Side-chain edits in a nanobody designed against a DUF4440 domain-containing protein

The target was a DUF4440 domain-containing protein from Actinomycetes, with the sequence: MTGKDAMDLVDAERHLHAAQRCGDLDALDALLHPRVVGAGPDGALFTKADDLDTYRSGSLRILRLEEEAVTVRDEGKTGVTDLIATVEAIHDGTETVARLRYTRLWVHQDSRWRVIAATYAPR

The starting nanobody, numbered sequentially along its chain, was: QVQLQESGGGLVQAGGSLRLSCAASGRTFEILAMGWFRQAPGKEREFVAAVVVSVGSTYNADSVKGRFTISRDNAKNTVSLQMNSLKPEDTAVYYCAAVALSKSTDGPYVYWGQGTQVTVSS

Predicted structure:
């Protein structure tokens, strides 16, 4: 990689957060690998379809997402983002505020970054 | 295609320890992450622990935090799960999983092993 990428990993992470805040399904679809696997705090797995459905149905609405600490490691073909964020959301009609750690493994293919694995948990 | 082979399962008394190992093999692949999941009878498969290969960061489910430790062995494509202070509710089939790029695929996939039984008696 010679710095020719149209979107750096930092920019990809920021784009993902913006998409989550806005419920932007097209952006989320572009940033998530079709085979992405996510794991929640209890270890429950979710797929890309599961994740998109929470936004599509309106069962999850992000009201505020504020990053506190962000570590980005770009290794060319892969990268990791690891961050702490305070998230205010309405989930199934219940407003919650949580401080969460997000860790995402990204792959760079076809001149773009897509998430292939992710976890989140309370901090 | 990537093949995963688990080992180290068995029967152990509550309070005891076991160490699981998983080796990845196959033609021309790059492992991005490895981890462990488990499935008890009548329950959905659940996450236990994972390591991200490039940075070495590890992640544990809350139910096993402080008791289980995931690590990479000295061999690149091998991961271990040290399970201490075992409880009857840890009884499950434990599956190794890997996120890998393979020469024969168009992108990363999640690969699963066949599983190894862990039984914790009271």
């Amino acid at each position: 990689m010679t710095g020719k990428d149209a979107m750096d990993l930092v920019d990809a992470e920021r784009h993902l957060h913006a998409a989550q805040r806005c419920g932007d399904l097209d952006a989320l679809d572009a940033l998530l690998h079709p085979r992405v696997v996510g794991a929640g705090p209890d270890g429950a797995l979710f797929t890309k379809a599961d994740d998109l459905d929470t936004y599509r149905s309106g069962s999850l609405r992000i009201l505020r997402l504020e990053e506190e600490a962000v570590t980005v490691r770009d290794e060319g073909k892969t990268g990791v983002t690891d961050l702490i964020a305070t998230v205010e959301a309405i989930h199934d009609g219940t407003e919650t505020v949580a401080r969460l750690r997000y860790t995402r493994l990204w792959v760079h293919q076809d001149s773009r970054w897509r998430v292939i694995a992710a976890t989140y948990a309370p901090r | 295609q990537v093949q995963l082979q688990e080992s180290g399962g068995g029967l152990v008394q509550a309070g005891g320890s076991l160490r699981l190992s998983c080796a990845a093999s196959g033609r021309t692949f790059e492992i991005l992450a490895m981890g462990w999941f488990r499935q008890a009878p009548g329950k959905e498969r659940e996450f236990v622990a994972a390591v991200v290969v490039s940075v070495g960061s590890t992640y544990n489910a809350d139910s096993v935090k402080g008791r289980f430790t995931i690590s990479r062995d000295n061999a690149k494509n091998t991961v271990s799960l040290q399970m201490n202070s075992l409880k009857p509710e840890d009884t499950a089939v434990y599956y190794c999983a890997a996120v890998a790029l393979s020469k024969s695929t168009d992108g990363p996939y999640v690969y699963w092993g066949q599983g190894t039984q862990v039984t914790v008696s009271s």

All structures and binding effects were computed, not measured.

Trial 1 made S54T in CDR2 of the starting design, the initial template. That design had no reliable docking position, so Ser54 had no assignable contacts. The change was predicted to be about neutral for binding. The added methyl group left the complex just as uncertain, and the edit was not kept.

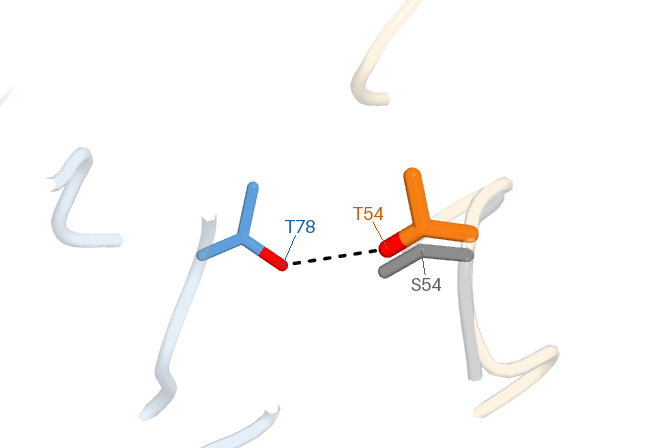
S54T near target Thr78, with the old binder laid onto the new pose, the old side chain gray, the new one orange and target residues blue. In every panel, a dashed line is a polar contact in that particular model; the description keeps to bonds found in a majority of the models.

Trial 2 made E30K in CDR1, where Glu30 likewise had no assignable contacts. Computationally, the binder carrying E30K bound more favorably than the template, and it took over that role. A pose now emerged, with Lys30 grazing target Glu75 and Thr78. Reversing the charge may have relieved repulsion from the target's glutamate, although the contact was marginal.

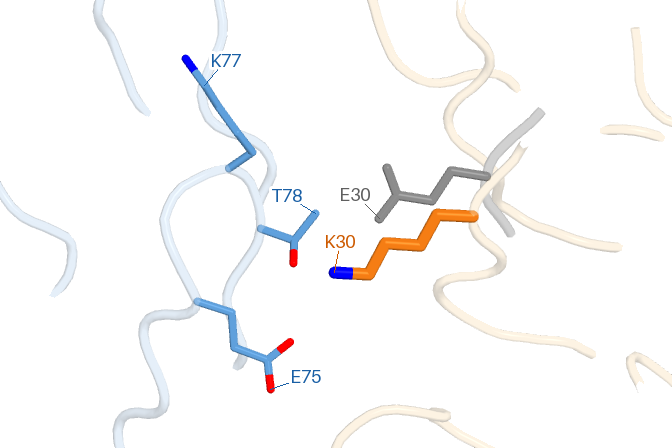
E30K with target Glu75, Lys77 and Thr78.

Trial 3 made S54I, replacing a serine that rested against target Glu75. With this edit, binding was predicted to be poorer. The variant could not be placed reliably, leaving no contacts to explain the result, and the template was retained.

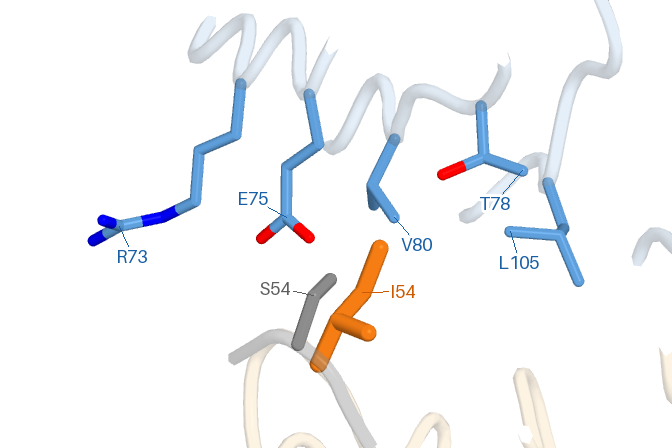
S54I with target Arg73, Glu75, Thr78, Val80 and Leu105.

Trial 4 made V55K in CDR2, where Val55 packed against target Arg73. Predicted binding went down, and the edit was dropped. No dependable pose remained. A lysine here would have brought positive charge close to the arginine, which plausibly suited the site less than a compact, neutral valine.

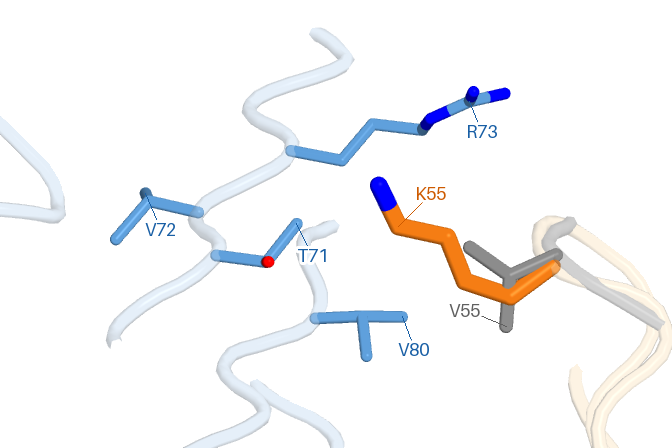
V55K laid onto the earlier pose, with target Thr71, Val72, Arg73 and Val80.

Trial 5 combined Y59W in CDR2 with D106Y, G107A and V110N in CDR3. Tyr59 had brushed target Thr119, Asp106 had a backbone hydrogen bond to target Gln109, Gly107 lightly touched that same glutamine, and Val110 packed on target Val37. Modelled binding was far worse than that of the template, which stayed in place. The docking became uncertain. Putting a polar asparagine against the target's valine may have contributed, but no edit could be blamed individually.

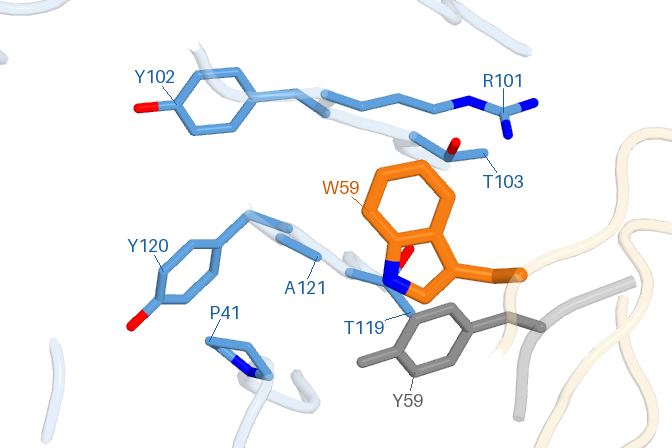
Y59W with target Pro41, Arg101, Thr103, Thr119 and nearby residues.

Trial 6 combined S54G and Y59D with the CDR3 edits P108T and V110Q. Ser54 had lain against target Glu75 and Tyr59 had skimmed target Thr119, while Pro108 packed on target His33, Val107 and Ile116, and Val110 on target Val37. In predicted binding, the variant was severely impaired, and it was discarded. It had no settled pose. Two nonpolar CDR3 contacts had been given polar side chains, a possible cause that could not be separated from the CDR2 edits.

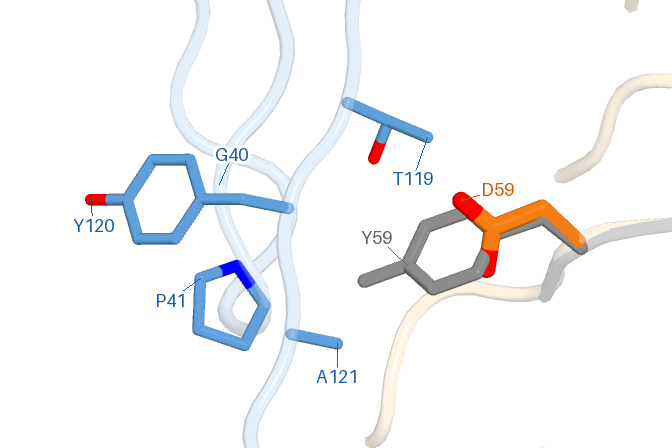
Y59D laid onto the earlier pose, with target Gly40, Pro41, Thr119, Tyr120 and Ala121.

Trial 7 made Y59L alone, at the tyrosine that just reached target Thr119. The change hurt predicted binding and was not adopted. The pose was again unreliable. The tyrosine's shape or hydroxyl group may have mattered, but its slight contact did not explain the loss.

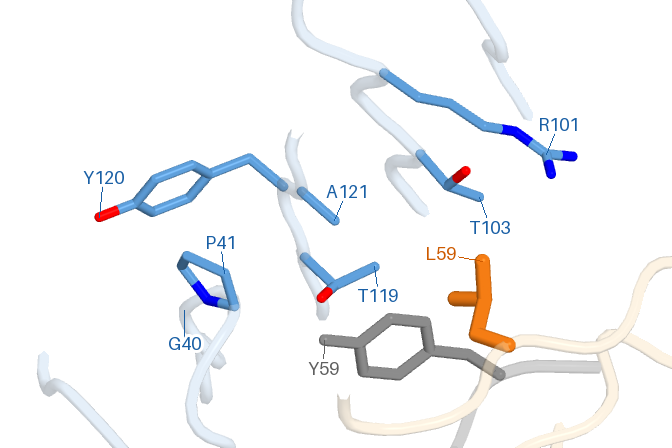
Y59L with target Pro41, Arg101, Thr103, Thr119 and nearby residues.

Trial 8 made G107E in CDR3, where the glycine made only glancing contact with target Gln109. Computationally, this binder bound far more favorably than the template and replaced it. Glu107 hydrogen-bonded to target His33 and Gln109, and both packed against and formed a salt bridge with target Arg35. Elsewhere, binder Val55 gained packing on target Val80, binder Asp62 on target Pro41, and binder Asp106 on target Lys77. The carboxylate probably satisfied a cluster of polar and basic groups that glycine could not engage, steadying the wider interface.

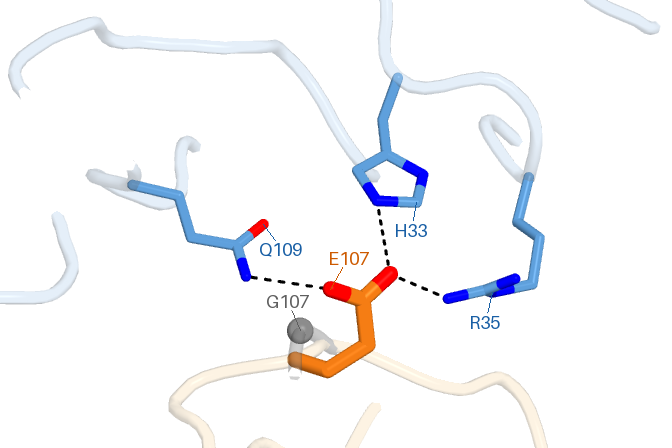
G107E with target His33, Arg35 and Gln109.

Trial 9 combined L32E in CDR1 with L101Y, K103E and V110L in CDR3. Leu32 had packed on target Thr78 and Leu105, and Leu101 had lightly touched target Lys77, Thr78 and Val107. Lys103 had no persistent contact, and Val110 sat against target Val37. With these edits, binding was expected to be much poorer, so the template was kept. Glu32 packed on and hydrogen-bonded to target Thr78 but no longer reached Leu105. Tyr101 packed on target Lys77 and Thr78, Glu103 remained free, and Leu110 kept the contact with target Val37. Binder Glu107, although unedited, lost its hydrogen bond to target His33 and its packing and salt bridge with Arg35. These losses probably outweighed the new contacts, though the responsible edit was not isolated.

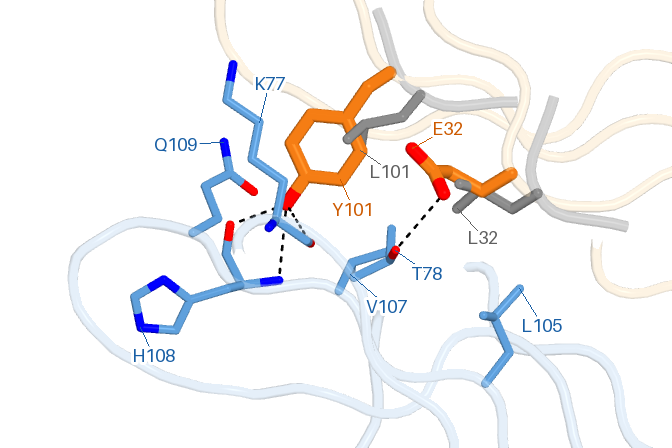
L101Y and L32E with target Lys77, Thr78, Leu105, Val107, His108 and Gln109.

Trial 10 made A33L in CDR1, where the alanine just touched target Leu105. Predicted binding fell, and alanine was retained. Leu33 packed more fully on the target's leucine, so the contacts did not account for the decline. The larger side chain may have been awkward to accommodate.

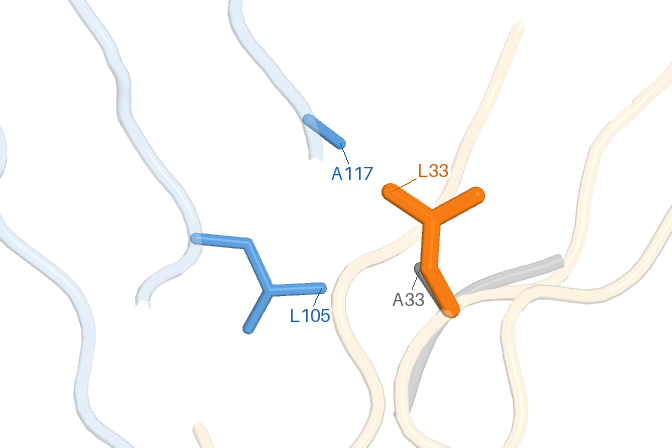
A33L with target Leu105 and Ala117.

Trial 11 made P108S alone. The proline had packed on target His33, Val107 and Ile116, with a backbone hydrogen bond to target Arg35. Computed binding after P108S was far worse than that of the template, and the edit was rejected. No credible pose was found. Serine lacks both the nonpolar ring and the backbone restraint of proline, which probably filled this patch and positioned the neighboring Glu107.

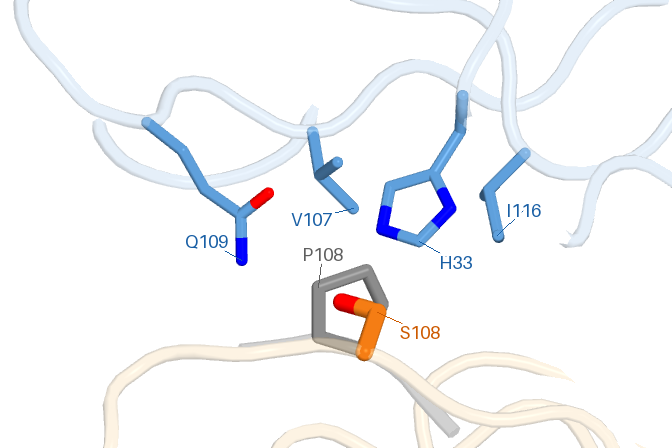
P108S with target His33, Val107, Gln109 and Ile116.

Trial 12 made S54K. In this template, Ser54 formed a backbone hydrogen bond to target Arg73. The variant's predicted binding was strongly impaired, and it was set aside. Lys54 only grazed target Glu75, the hydrogen bond disappeared, and binder Asp106 lost its packing on target Lys77. Despite the nearby glutamate, a long, positively charged side chain may have fitted poorly beside the target's arginine.

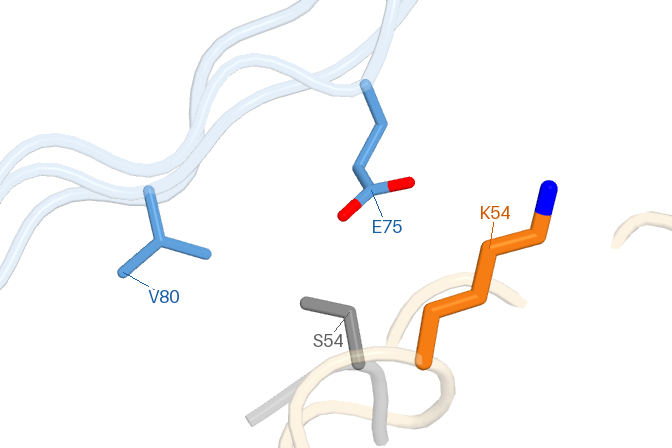
S54K with target Glu75 and Val80.

Trial 13 revisited S54T, now replacing a serine whose backbone bonded to target Arg73. The change was roughly neutral for predicted binding, and the template stood. Thr54 gave up that bond for light contacts with target Glu75, Thr78 and Val80. In the framework, binder Arg45 gained packing on target Leu45, while binder Asp62 lost its packing and backbone hydrogen bond with target Pro41. The gains and losses appeared to cancel.

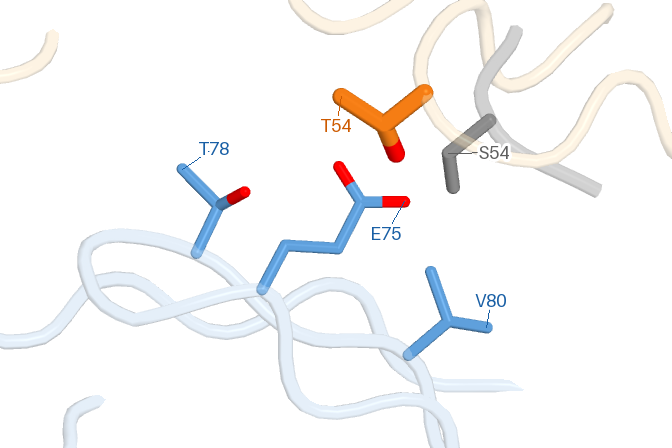
S54T with target Glu75, Thr78 and Val80.

Trial 14 made Y109K in CDR3, where the tyrosine packed against target Arg35. In the model, this binder bound far less favorably than the template and was not kept. Lys109 scarcely reached the arginine. Binder Pro108 gained packing on target Gln109, but binder Glu107 lost its hydrogen bonds to target His33 and Gln109 and its packing on Arg35. An aromatic ring can lie against an arginine, whereas a lysine would tend to repel it, and this probably unsettled the adjacent polar network.

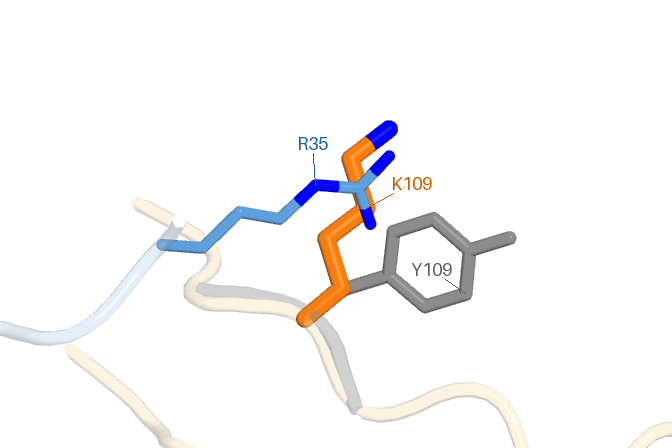
Y109K with target Arg35.

Trial 15 made Y109R, exchanging the same tyrosine against target Arg35. With arginine here, binding was predicted to be much poorer, and the template was unchanged. Arg109 still packed on the target's arginine but placed like charges close together. Binder Glu107 lost its hydrogen bond to target His33 and its packing on Arg35, and binder Pro108 lost its backbone bond to Arg35. Together with the lysine result, this suggested that packing could not compensate for positive charge at this position.

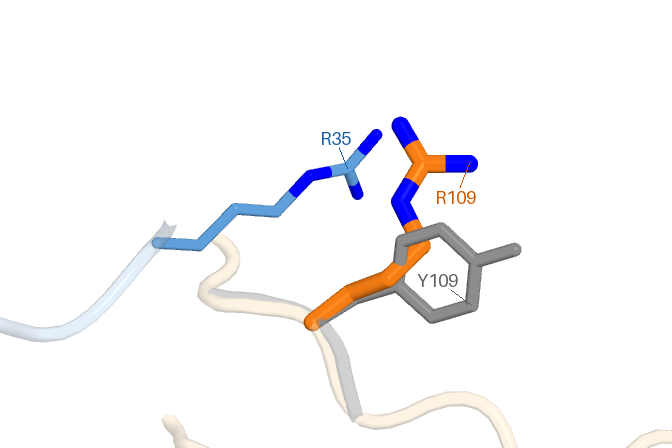
Y109R with target Arg35.

Trial 16 combined T28G in CDR1, V52I and S54I in CDR2, and V99I in CDR3. Thr28 had no lasting contact, Val52 brushed target Val80, Ser54 had its backbone bond to target Arg73, and Val99 packed on target Leu105 and Ile116. Predicted binding went up, and the variant became the template. Gly28 remained out of contact, Ile52 packed on target Leu105, and Ile99 kept the valine's partners. Ile54 preserved the backbone bond and added packing on target Glu75, Gly79 and Val80. Fuller nonpolar packing was a plausible reason, but no single edit could be credited. S54I alone had been unfavorable in trial 3, so its effect may have depended on Glu107 or on the accompanying edits.

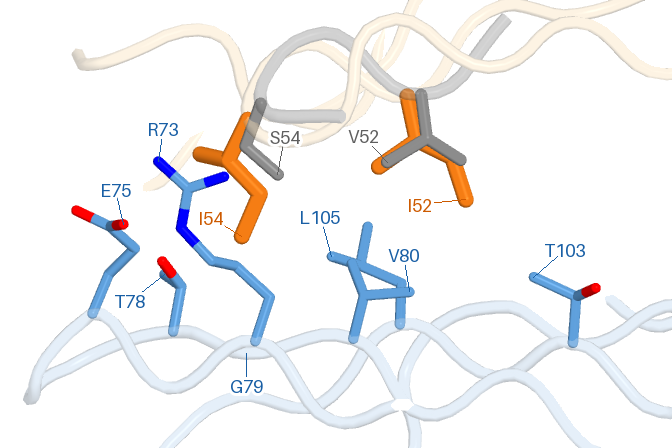
S54I and V52I with target Arg73, Glu75, Thr78, Gly79, Val80, Thr103 and Leu105.

Trial 17 combined K30G, L32F, P108D and V110I. Lys30 no longer had a stable contact, Leu32 packed on target Thr78 and Leu105, and Val110 on target Val37. Pro108 lay against target His33, Val107 and Ile116 and bonded through its backbone to Arg35. Modelled binding was far worse than that of the template, and the edits were discarded. The variant could not be docked with confidence. Losing the proline was a likely contributor, given the P108S result, though the other edits may also have mattered.

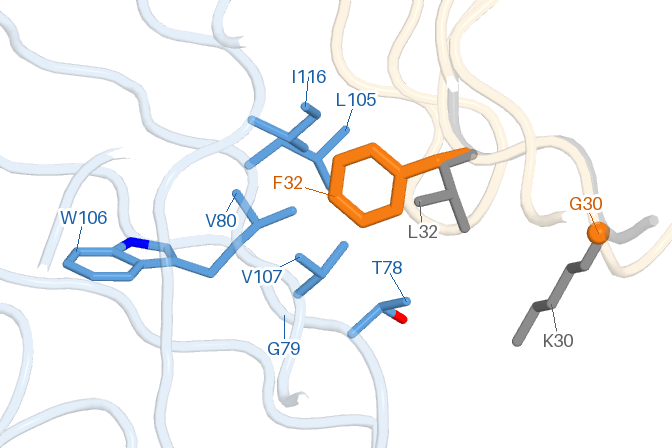
L32F and K30G laid onto the earlier pose, with target Thr78, Val80, Leu105, Val107, Ile116 and nearby residues.

The best design came from trial 16 and carried T28G, E30K, V52I, S54I, V99I and G107E. It had a confidently modelled interface and was predicted to bind far better than the starting nanobody. Its sequence was: QVQLQESGGGLVQAGGSLRLSCAASGRGFKILAMGWFRQAPGKEREFVAAVIVIVGSTYNADSVKGRFTISRDNAKNTVSLQMNSLKPEDTAVYYCAAIALSKSTDEPYVYWGQGTQVTVSS

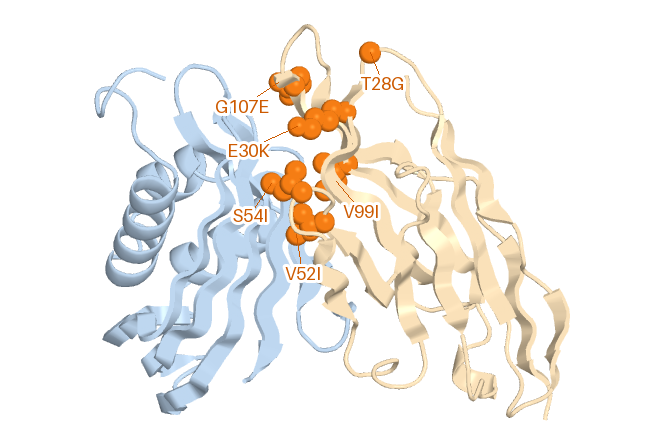
The final complex, with the target pale blue, the binder pale orange and side chains that differ from the start as orange spheres.

Overall, the predictions favored a CDR3 matched to target His33, Arg35 and Gln109. The clearest support was for a glutamate at binder position 107 to engage these residues, a proline at 108 to pack on target His33, Val107 and Ile116, and a neutral aromatic tyrosine at 109 against the target's arginine. Beside them, binder Asp106 formed a salt bridge with target Lys77, and binder Val110 covered target Val37.

The favored design also brought aliphatic side chains to the target's strands: binder Leu32, Ile52 and Ile99 around target Leu105, and binder Ile54 and Val55 near target Arg73 and Val80. Binder Tyr59 packed on target Thr103, and position 33 did better with alanine than leucine. Lysine was preferred to glutamate at binder position 30, despite having no lasting contact. The framework contributed through Phe37 on target Val37 and Leu45, Arg45 on target Leu45, Phe47 on target Ala39 and Gly43, and Asp62 on target Pro41, although none of these was edited.

The predictions argued against positive charge at binder positions 54, 55 and 109, all close to target arginines, against replacing Pro108 or Tyr59, and against edits that gained local contacts while disrupting those of Glu107.